The target is thioredoxin from the Terrabacteria group.

Target sequence: MIKHTTNLNEFNELIKEGTVLVDFFASWCGPCKMIGPVLEEIDANKETTASIVKVDVDQAREIAMQYRIQVIPTLILFKNGSAVKKESGFMNKSRLLDFIEK

Starting nanobody, numbered sequentially along the chain: EVQLVESGGGLVQAGGSLRLSCAASGRTSRIYEMGWFRQAPGKERTFVARIRLSGDSTYYADSVKGRFTISRDNAKNTVYLQMNSLKPEDTAIYYCAALEDLQGLSMRVYWGQGTQVTVSS

This is the structural model for those sequences.
Amino acid sequence: MIKHTTNLNEFNELIKEGTVLVDFFASWCGPCKMIGPVLEEIDANKETTASIVKVDVDQAREIAMQYRIQVIPTLILFKNGSAVKKESGFMNKSRLLDFIEK
Amino acid sequence: EVQLVESGGGLVQAGGSLRLSCAASGRTSRIYEMGWFRQAPGKERTFVARIRLSGDSTYYADSVKGRFTISRDNAKNTVYLQMNSLKPEDTAIYYCAALEDLQGLSMRVYWGQGTQVTVSS
């Protein structure tokens, strides 16, 4: 199940353990709307064991500022609380799975 | 590389009107959409209104529909927020935002410094 958060403390708990993919987006951003359905397909079909978290940068200003998000969508992969990969822009399903797994 | 400067805020009595302006400068040719957000004390920043600069599409938060109007002057690279029938609940810092299209794959977000609107009863 894809989780949404706007609270920094909740965010820190969500990324603390395991593999977590975070999608930084805005509701009025066209490319962000294109990646959302791809993430939902991956989650619904259980194509990864990673947890998926979405952060609306307009509502979650504290989180967005901490990670200095200036371009959206931005995806950050966390492993046990540490950011290990960061990439911006739309990615199709194959590219997203590669981002998560490789 | 894009700067947004808000103006027009101030103190107004309930029922009154204010007009906010947001002037964009710098490399504005790729700005796709501009809008207004507001942040009341102790609350999250929330959407107010937005306008797409390549058409006449406007969108409003339910709480301001019928009272606020967003408009633009492309010659001046400026958007306006006409705020009528103001209520104390409209008290907030109002921020201008803009989205720059990065070749259809991503967007860069720009924010202004904010302008204070205070509505007294």

All structures and binding outcomes described here are computed predictions rather than measurements.

## Design 1: E33W and L105S

With E33W and L105S in place, the binder is predicted to roughly match the starting nanobody, which remains the reference, meaning the best design so far. In CDR1, W33 lies against target W28 as the glutamate did. In CDR3, S105 keeps the backbone hydrogen bond to target F90, which does not require a leucine side chain. Binder L99 also gains a contact with target C29, without evident net benefit.

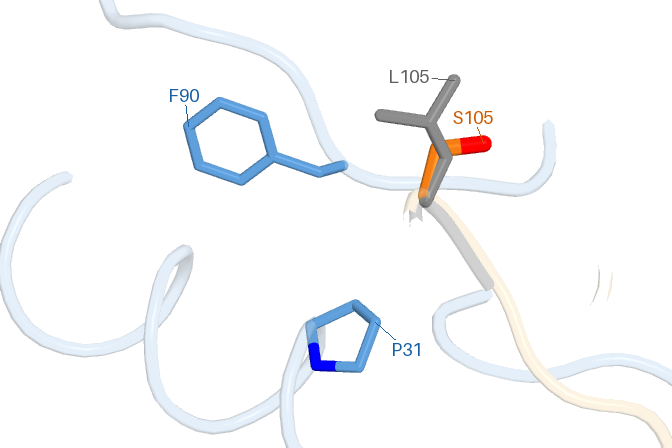
L105S beside target P31 and F90, with the old side chain in gray, the new one in orange and target residues in blue. Here and below, any dashes link polar atoms that lie close in one sampled model; the discussion ignores those that don't recur across predictions.

## Design 2: R108K

For the R108K mutant, predicted binding is diminished. In the reference, this CDR3 arginine rests against target V71, whereas the lysine variant cannot be placed reliably. Both residues are positively charged, so arginine's longer reach or flat guanidinium group may be what matters.

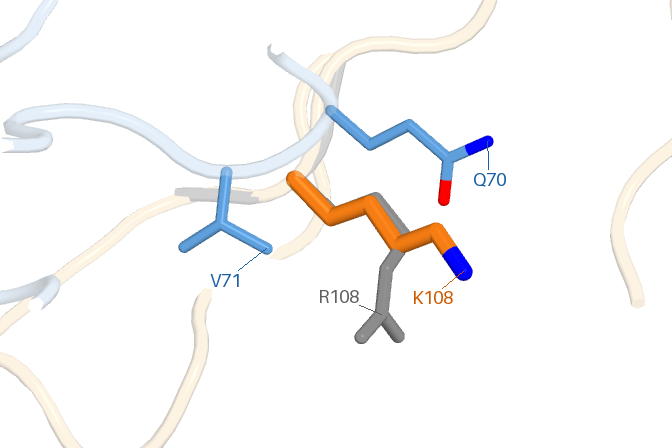
R108K with target Q70 and V71.

## Design 3: R50P and L99F

In terms of modelled binding, the R50P and L99F variant is severely impaired. R50 in CDR2 and L99 in CDR3 both originally contact target W28, with R50 also near the like-charged target K33. The variant's binding geometry is uncertain. Proline could distort the strand leading into CDR2, but its effect cannot be separated from that of the phenylalanine.

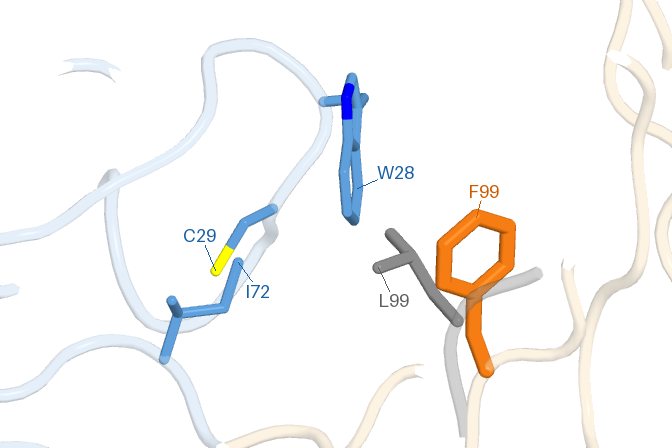
L99F with target W28, C29 and I72.

## Design 4: L99W and L105F

The predicted consequence of L99W and L105F is greatly weakened binding. In the reference, L99 meets target W28 and the L105 backbone bonds to target F90. Two larger aromatic side chains may keep CDR3 from settling against this surface, although there is no dependable model of the new contacts to confirm it.

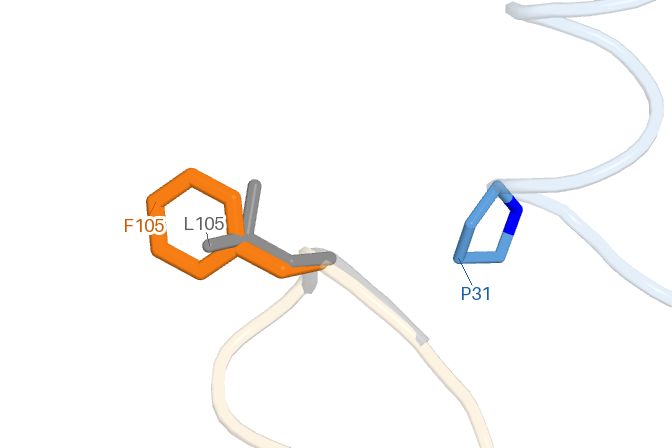
L105F near target P31.

## Design 5: L102F and G104A

Bearing L102F and G104A, the binder is expected to bind less strongly. Within the reference CDR3, L102 leans on target V71 and G104 grazes target P31; where their replacements sit is unresolved. The ring may fit poorly beside the valine, or alanine may restrict a turn that relies on glycine's flexibility.

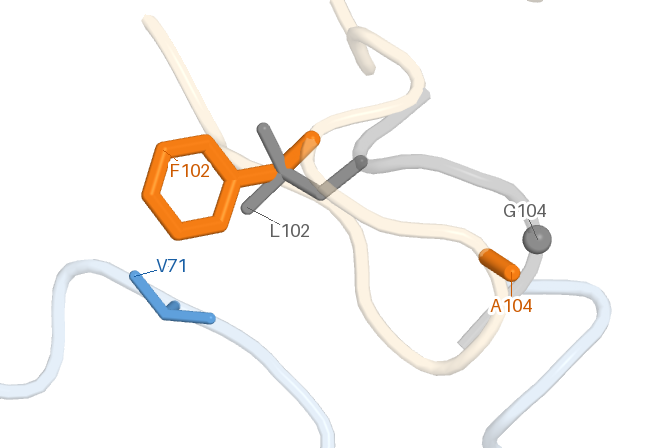
L102F and G104A with target V71.

## Design 6: L99Y

With L99Y in place, the binder performs about as well as the reference in the prediction. Tyrosine keeps the contact with target W28 and adds a hydrogen bond to target D58. Elsewhere, binder R50 is no longer close to target K33, and binder A97 loses its contact with target W28. Gains and losses may cancel. Position 99 evidently has room for an aromatic ring, but the replacement is not carried forward.

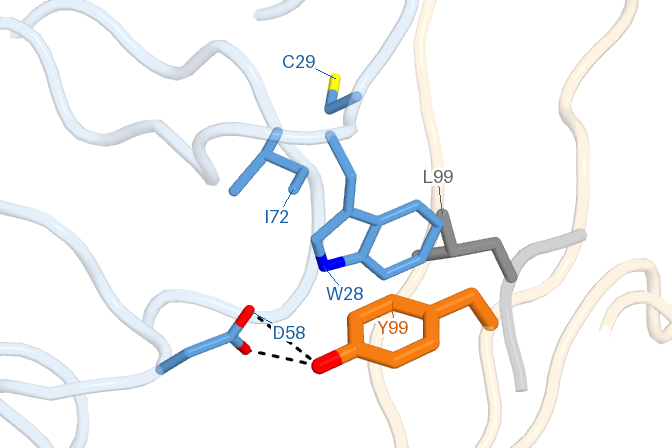
L99Y among target W28, C29, D58 and I72.

## Design 7: G35P and R50K

In the mutant carrying G35P and R50K, computed binding is reduced. Binder G35, in CDR1, originally just brushes target W28, while R50 makes fuller contact with it. The variant has no trustworthy placement. Proline may disturb the strand beneath the tryptophan, or lysine may cover the ring less well than arginine.

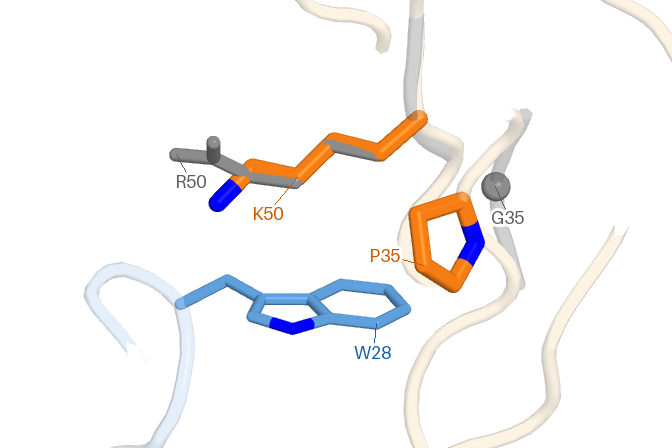
R50K and G35P laid onto the reference pose, with target W28.

## Design 8: R50W and R108L

As to predicted binding, the R50W and R108L variant is heavily impaired. It replaces the arginines that touch target W28 and V71, respectively, and its own contacts cannot be assigned with confidence. Greater hydrophobicity is apparently not enough beside these nonpolar residues, perhaps because the new shapes fit poorly.

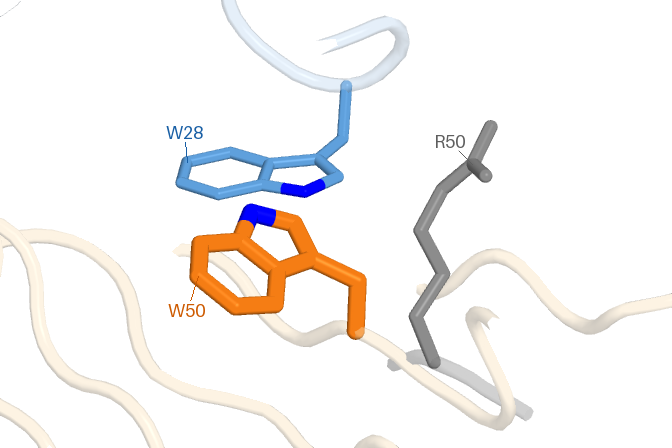
R50W beside target W28.

## Design 9: L102K

L102K results in much weaker modelled binding. Leucine offers target V71 a nonpolar partner, whereas lysine brings a charge that is costly to shield from water. That mismatch is a plausible cause, though the new arrangement is uncertain. As a lone replacement, L102K shows that this position is sensitive in its own right.

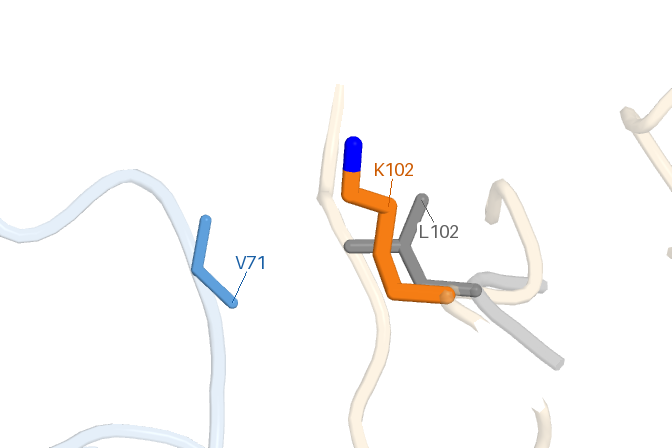
L102K beside target V71.

## Design 10: L102I and S106T

Carrying L102I and S106T, the binder is predicted to hold the target less strongly. In the reference, L102 contacts target V71, while S106, also in CDR3, lightly touches target P31, V71, I72, P73 and G89. Both replacements branch next to the backbone, which could alter the fit at 102 or crowd the enclosed space at 106. Without a reliable pose, neither explanation can be preferred.

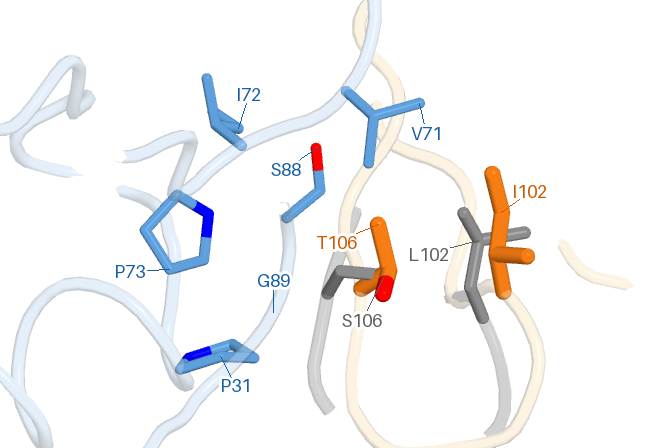
S106T and L102I laid onto the reference pose, with target P31, V71, I72, P73, S88 and G89.

## Design 11: M107I

With M107I in place, the binder is predicted to outperform the reference. Like methionine, this CDR3 isoleucine sits against target C29 and P31 and shares a backbone hydrogen bond with target I72. Its branched, less flexible side chain may steady the extended backbone.

The surrounding contacts also shift. Binder Q39 gains a hydrogen bond to target R61, L105 settles against target F90, and E44 exchanges a hydrogen bond to target T6 for contact with target Q59. Binder E33 and F37 lose their respective contacts with target W28 and D58. This design becomes the reference.

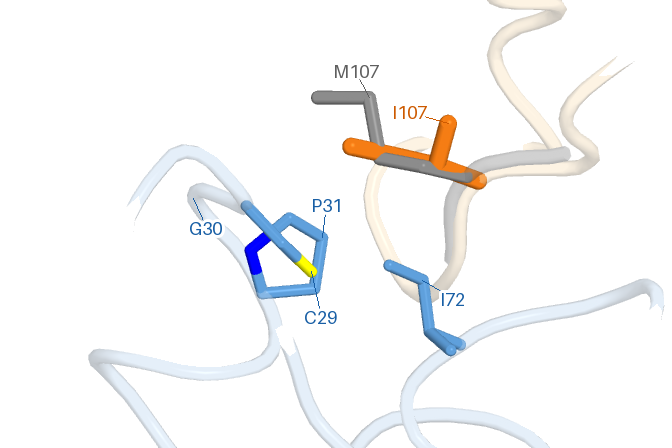
M107I with target C29, G30, P31 and I72.

## Design 12: I107L

For the I107L mutant, computed binding is diminished. Leucine retains the contacts with target C29 and P31 and the backbone bond to target I72, so the contacts do not explain the loss. Branching at the β-carbon, which both leucine and methionine lack, may underlie the preference for isoleucine. I107 is kept.

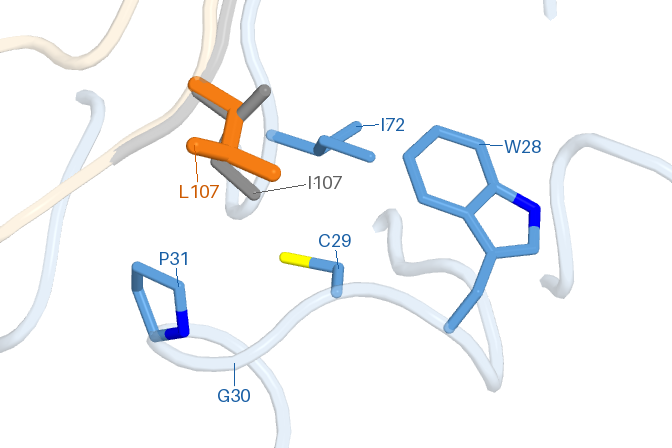
I107L with target W28, C29, G30, P31 and I72.

## Design 13: L102I and S106E

In modelled binding, the L102I and S106E variant is greatly impaired. Isoleucine again replaces the leucine beside target V71, and the complex is again poorly defined. The drop is larger than with L102I and S106T, albeit from a different reference. This suggests that a long, charged glutamate is especially ill suited to the tight, mostly nonpolar surroundings of position 106.

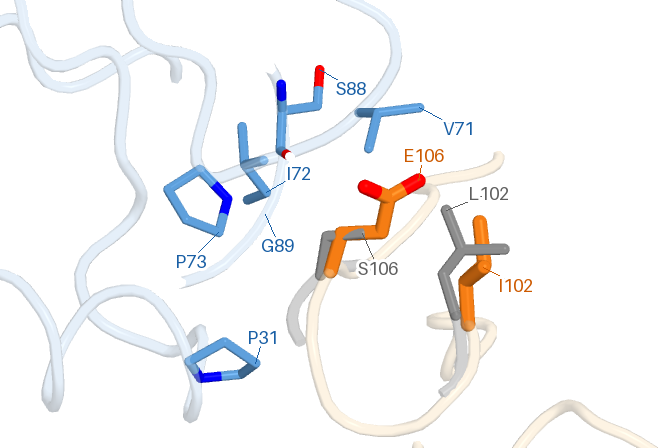
S106E and L102I with target P31, V71, I72, P73, S88 and G89.

## Design 14: L102P and S106V

The expected consequence of L102P and S106V is sharply weakened binding. Proline removes the leucine that meets target V71 and constrains the loop, while valine adds bulk where serine already skims several target residues. Either could displace CDR3, but no credible arrangement emerges to tell them apart.

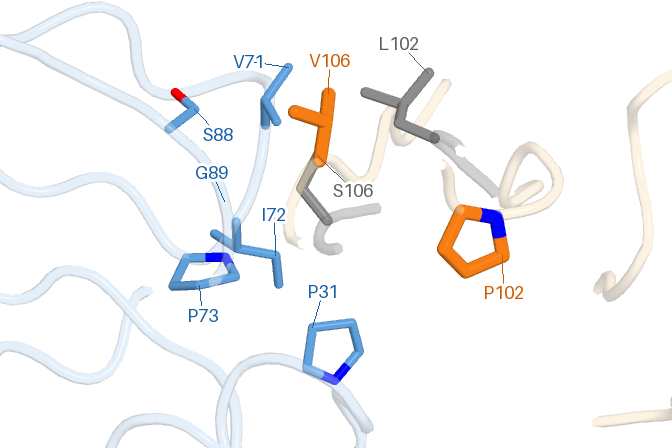
S106V and L102P laid onto the reference pose, with target P31, V71, I72, P73, S88 and G89.

## Design 15: S57I and S106A

Bearing S57I and S106A, the binder is predicted to bind more strongly. Position 57 in CDR2 has no persistent target contact before or after. A106 keeps serine's light contacts with target P31, V71, I72, P73 and G89, and shedding the hydroxyl may suit this small, largely nonpolar space. Neither replacement is tested alone, and both enter the new reference.

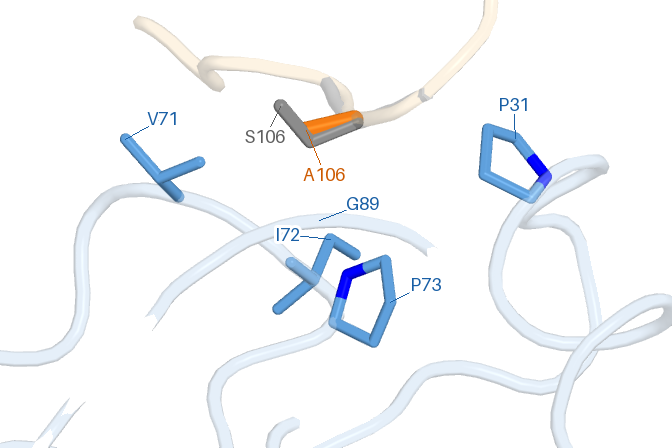
S106A among target P31, V71, I72, P73 and G89.

## Design 16: L53I

With L53I in place, the binder approximately equals the reference in computed binding. Neither side chain at this CDR2 position engages the target consistently, which fits a neutral exchange of similar residues. The reference keeps L53.

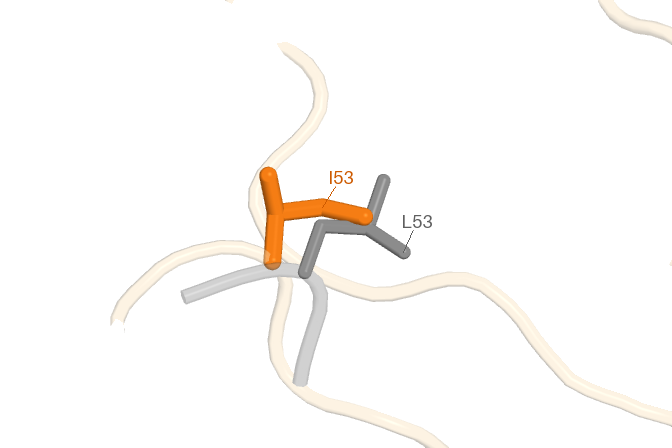
L53I, with no target residue close enough to be drawn.

## Design 17: R30I and Y32D

In the R30I and Y32D mutant, predicted binding is enhanced. Neither CDR1 position makes a lasting target contact in either design, yet binder R108 gains a contact with target Q70, and the binder V109 backbone forms a further hydrogen bond to that residue. An indirect effect of loop shape or reduced positive charge is possible, though the mechanism is unclear. The pair is carried forward into the reference.

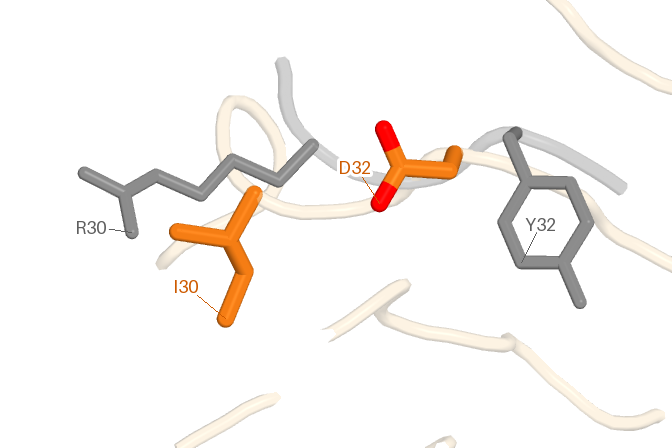
R30I and Y32D, with no target residue near enough to show.

## Design 18: L102F and R108N

With respect to predicted binding, the L102F and R108N variant is severely impaired. N108 preserves arginine's contacts with target Q70 and V71 and adds a hydrogen bond to that glutamine, while F102 loses leucine's hold on target V71. The lost nonpolar contact may outweigh the new bond, although the earlier R108K result suggests that removing arginine could also contribute.

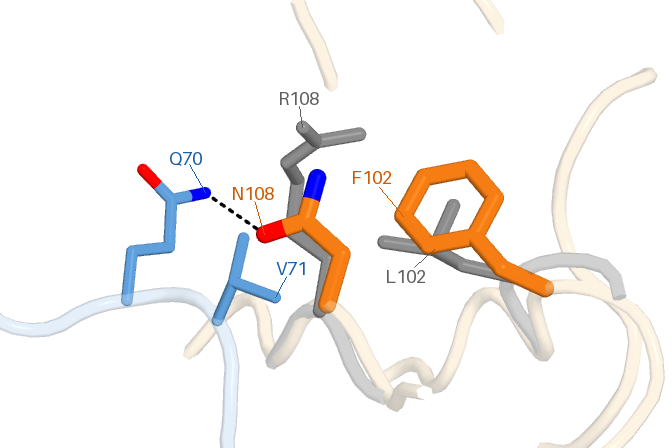
R108N and L102F with target Q70 and V71.

## Design 19: S54R and Q103N

The modelled consequence of S54R and Q103N is essentially preserved binding. Position 54 in CDR2 and position 103 in CDR3 lack stable target contacts before and after, which probably explains why the added charge and shorter amide are tolerated. Neither replacement is retained.

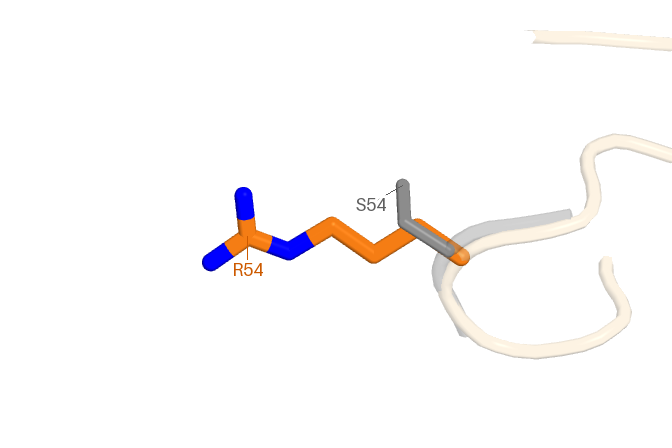
S54R, with no target residue within drawing range.

## The resulting binder and the target's preferences

The best design overall is design 17, which combines R30I, Y32D, S57I, S106A and M107I. It is predicted to bind far better than the starting nanobody, and its interface is modelled with moderate confidence.

Final sequence: EVQLVESGGGLVQAGGSLRLSCAASGRTSIIDEMGWFRQAPGKERTFVARIRLSGDITYYADSVKGRFTISRDNAKNTVYLQMNSLKPEDTAIYYCAALEDLQGLAIRVYWGQGTQVTVSS

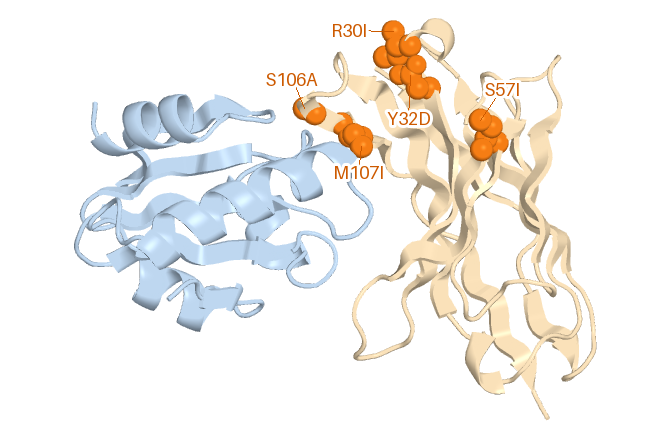
The whole final complex, with the target in pale blue, the binder in pale orange and side chains that differ from the start as orange spheres.

The predictions favor a binder whose CDR3 pairs with the target's backbone, through hydrogen bonds from L105, I107 and V109 to target F90, I72 and Q70, respectively. Nonpolar side chains at binder F37, L99, I107 and V109 surround target W28, and tyrosine is also tolerated at 99. The framework supplies a polar patch, which no replacement tests: binder Q39 and Y95 hydrogen-bond to target R61, E44 bonds to target Q59, and R45 forms a salt bridge with target D58.

Within CDR3, the favored side chains are leucine at 102 against target V71, a small residue such as alanine at 106, isoleucine at 107 over target C29 and P31, and arginine at 108 along target Q70 and V71. Single replacements argue against lysine at 102 or 108 and against leucine or methionine at 107. Paired replacements suggest, less firmly, avoiding other changes at 102, residues larger than serine at 106, proline at 35 or 50, and simultaneous aromatic bulk at 99 and 105. Overall, predicted binding appears to depend more on a close fit along CDR3 than on additional side-chain hydrogen bonds.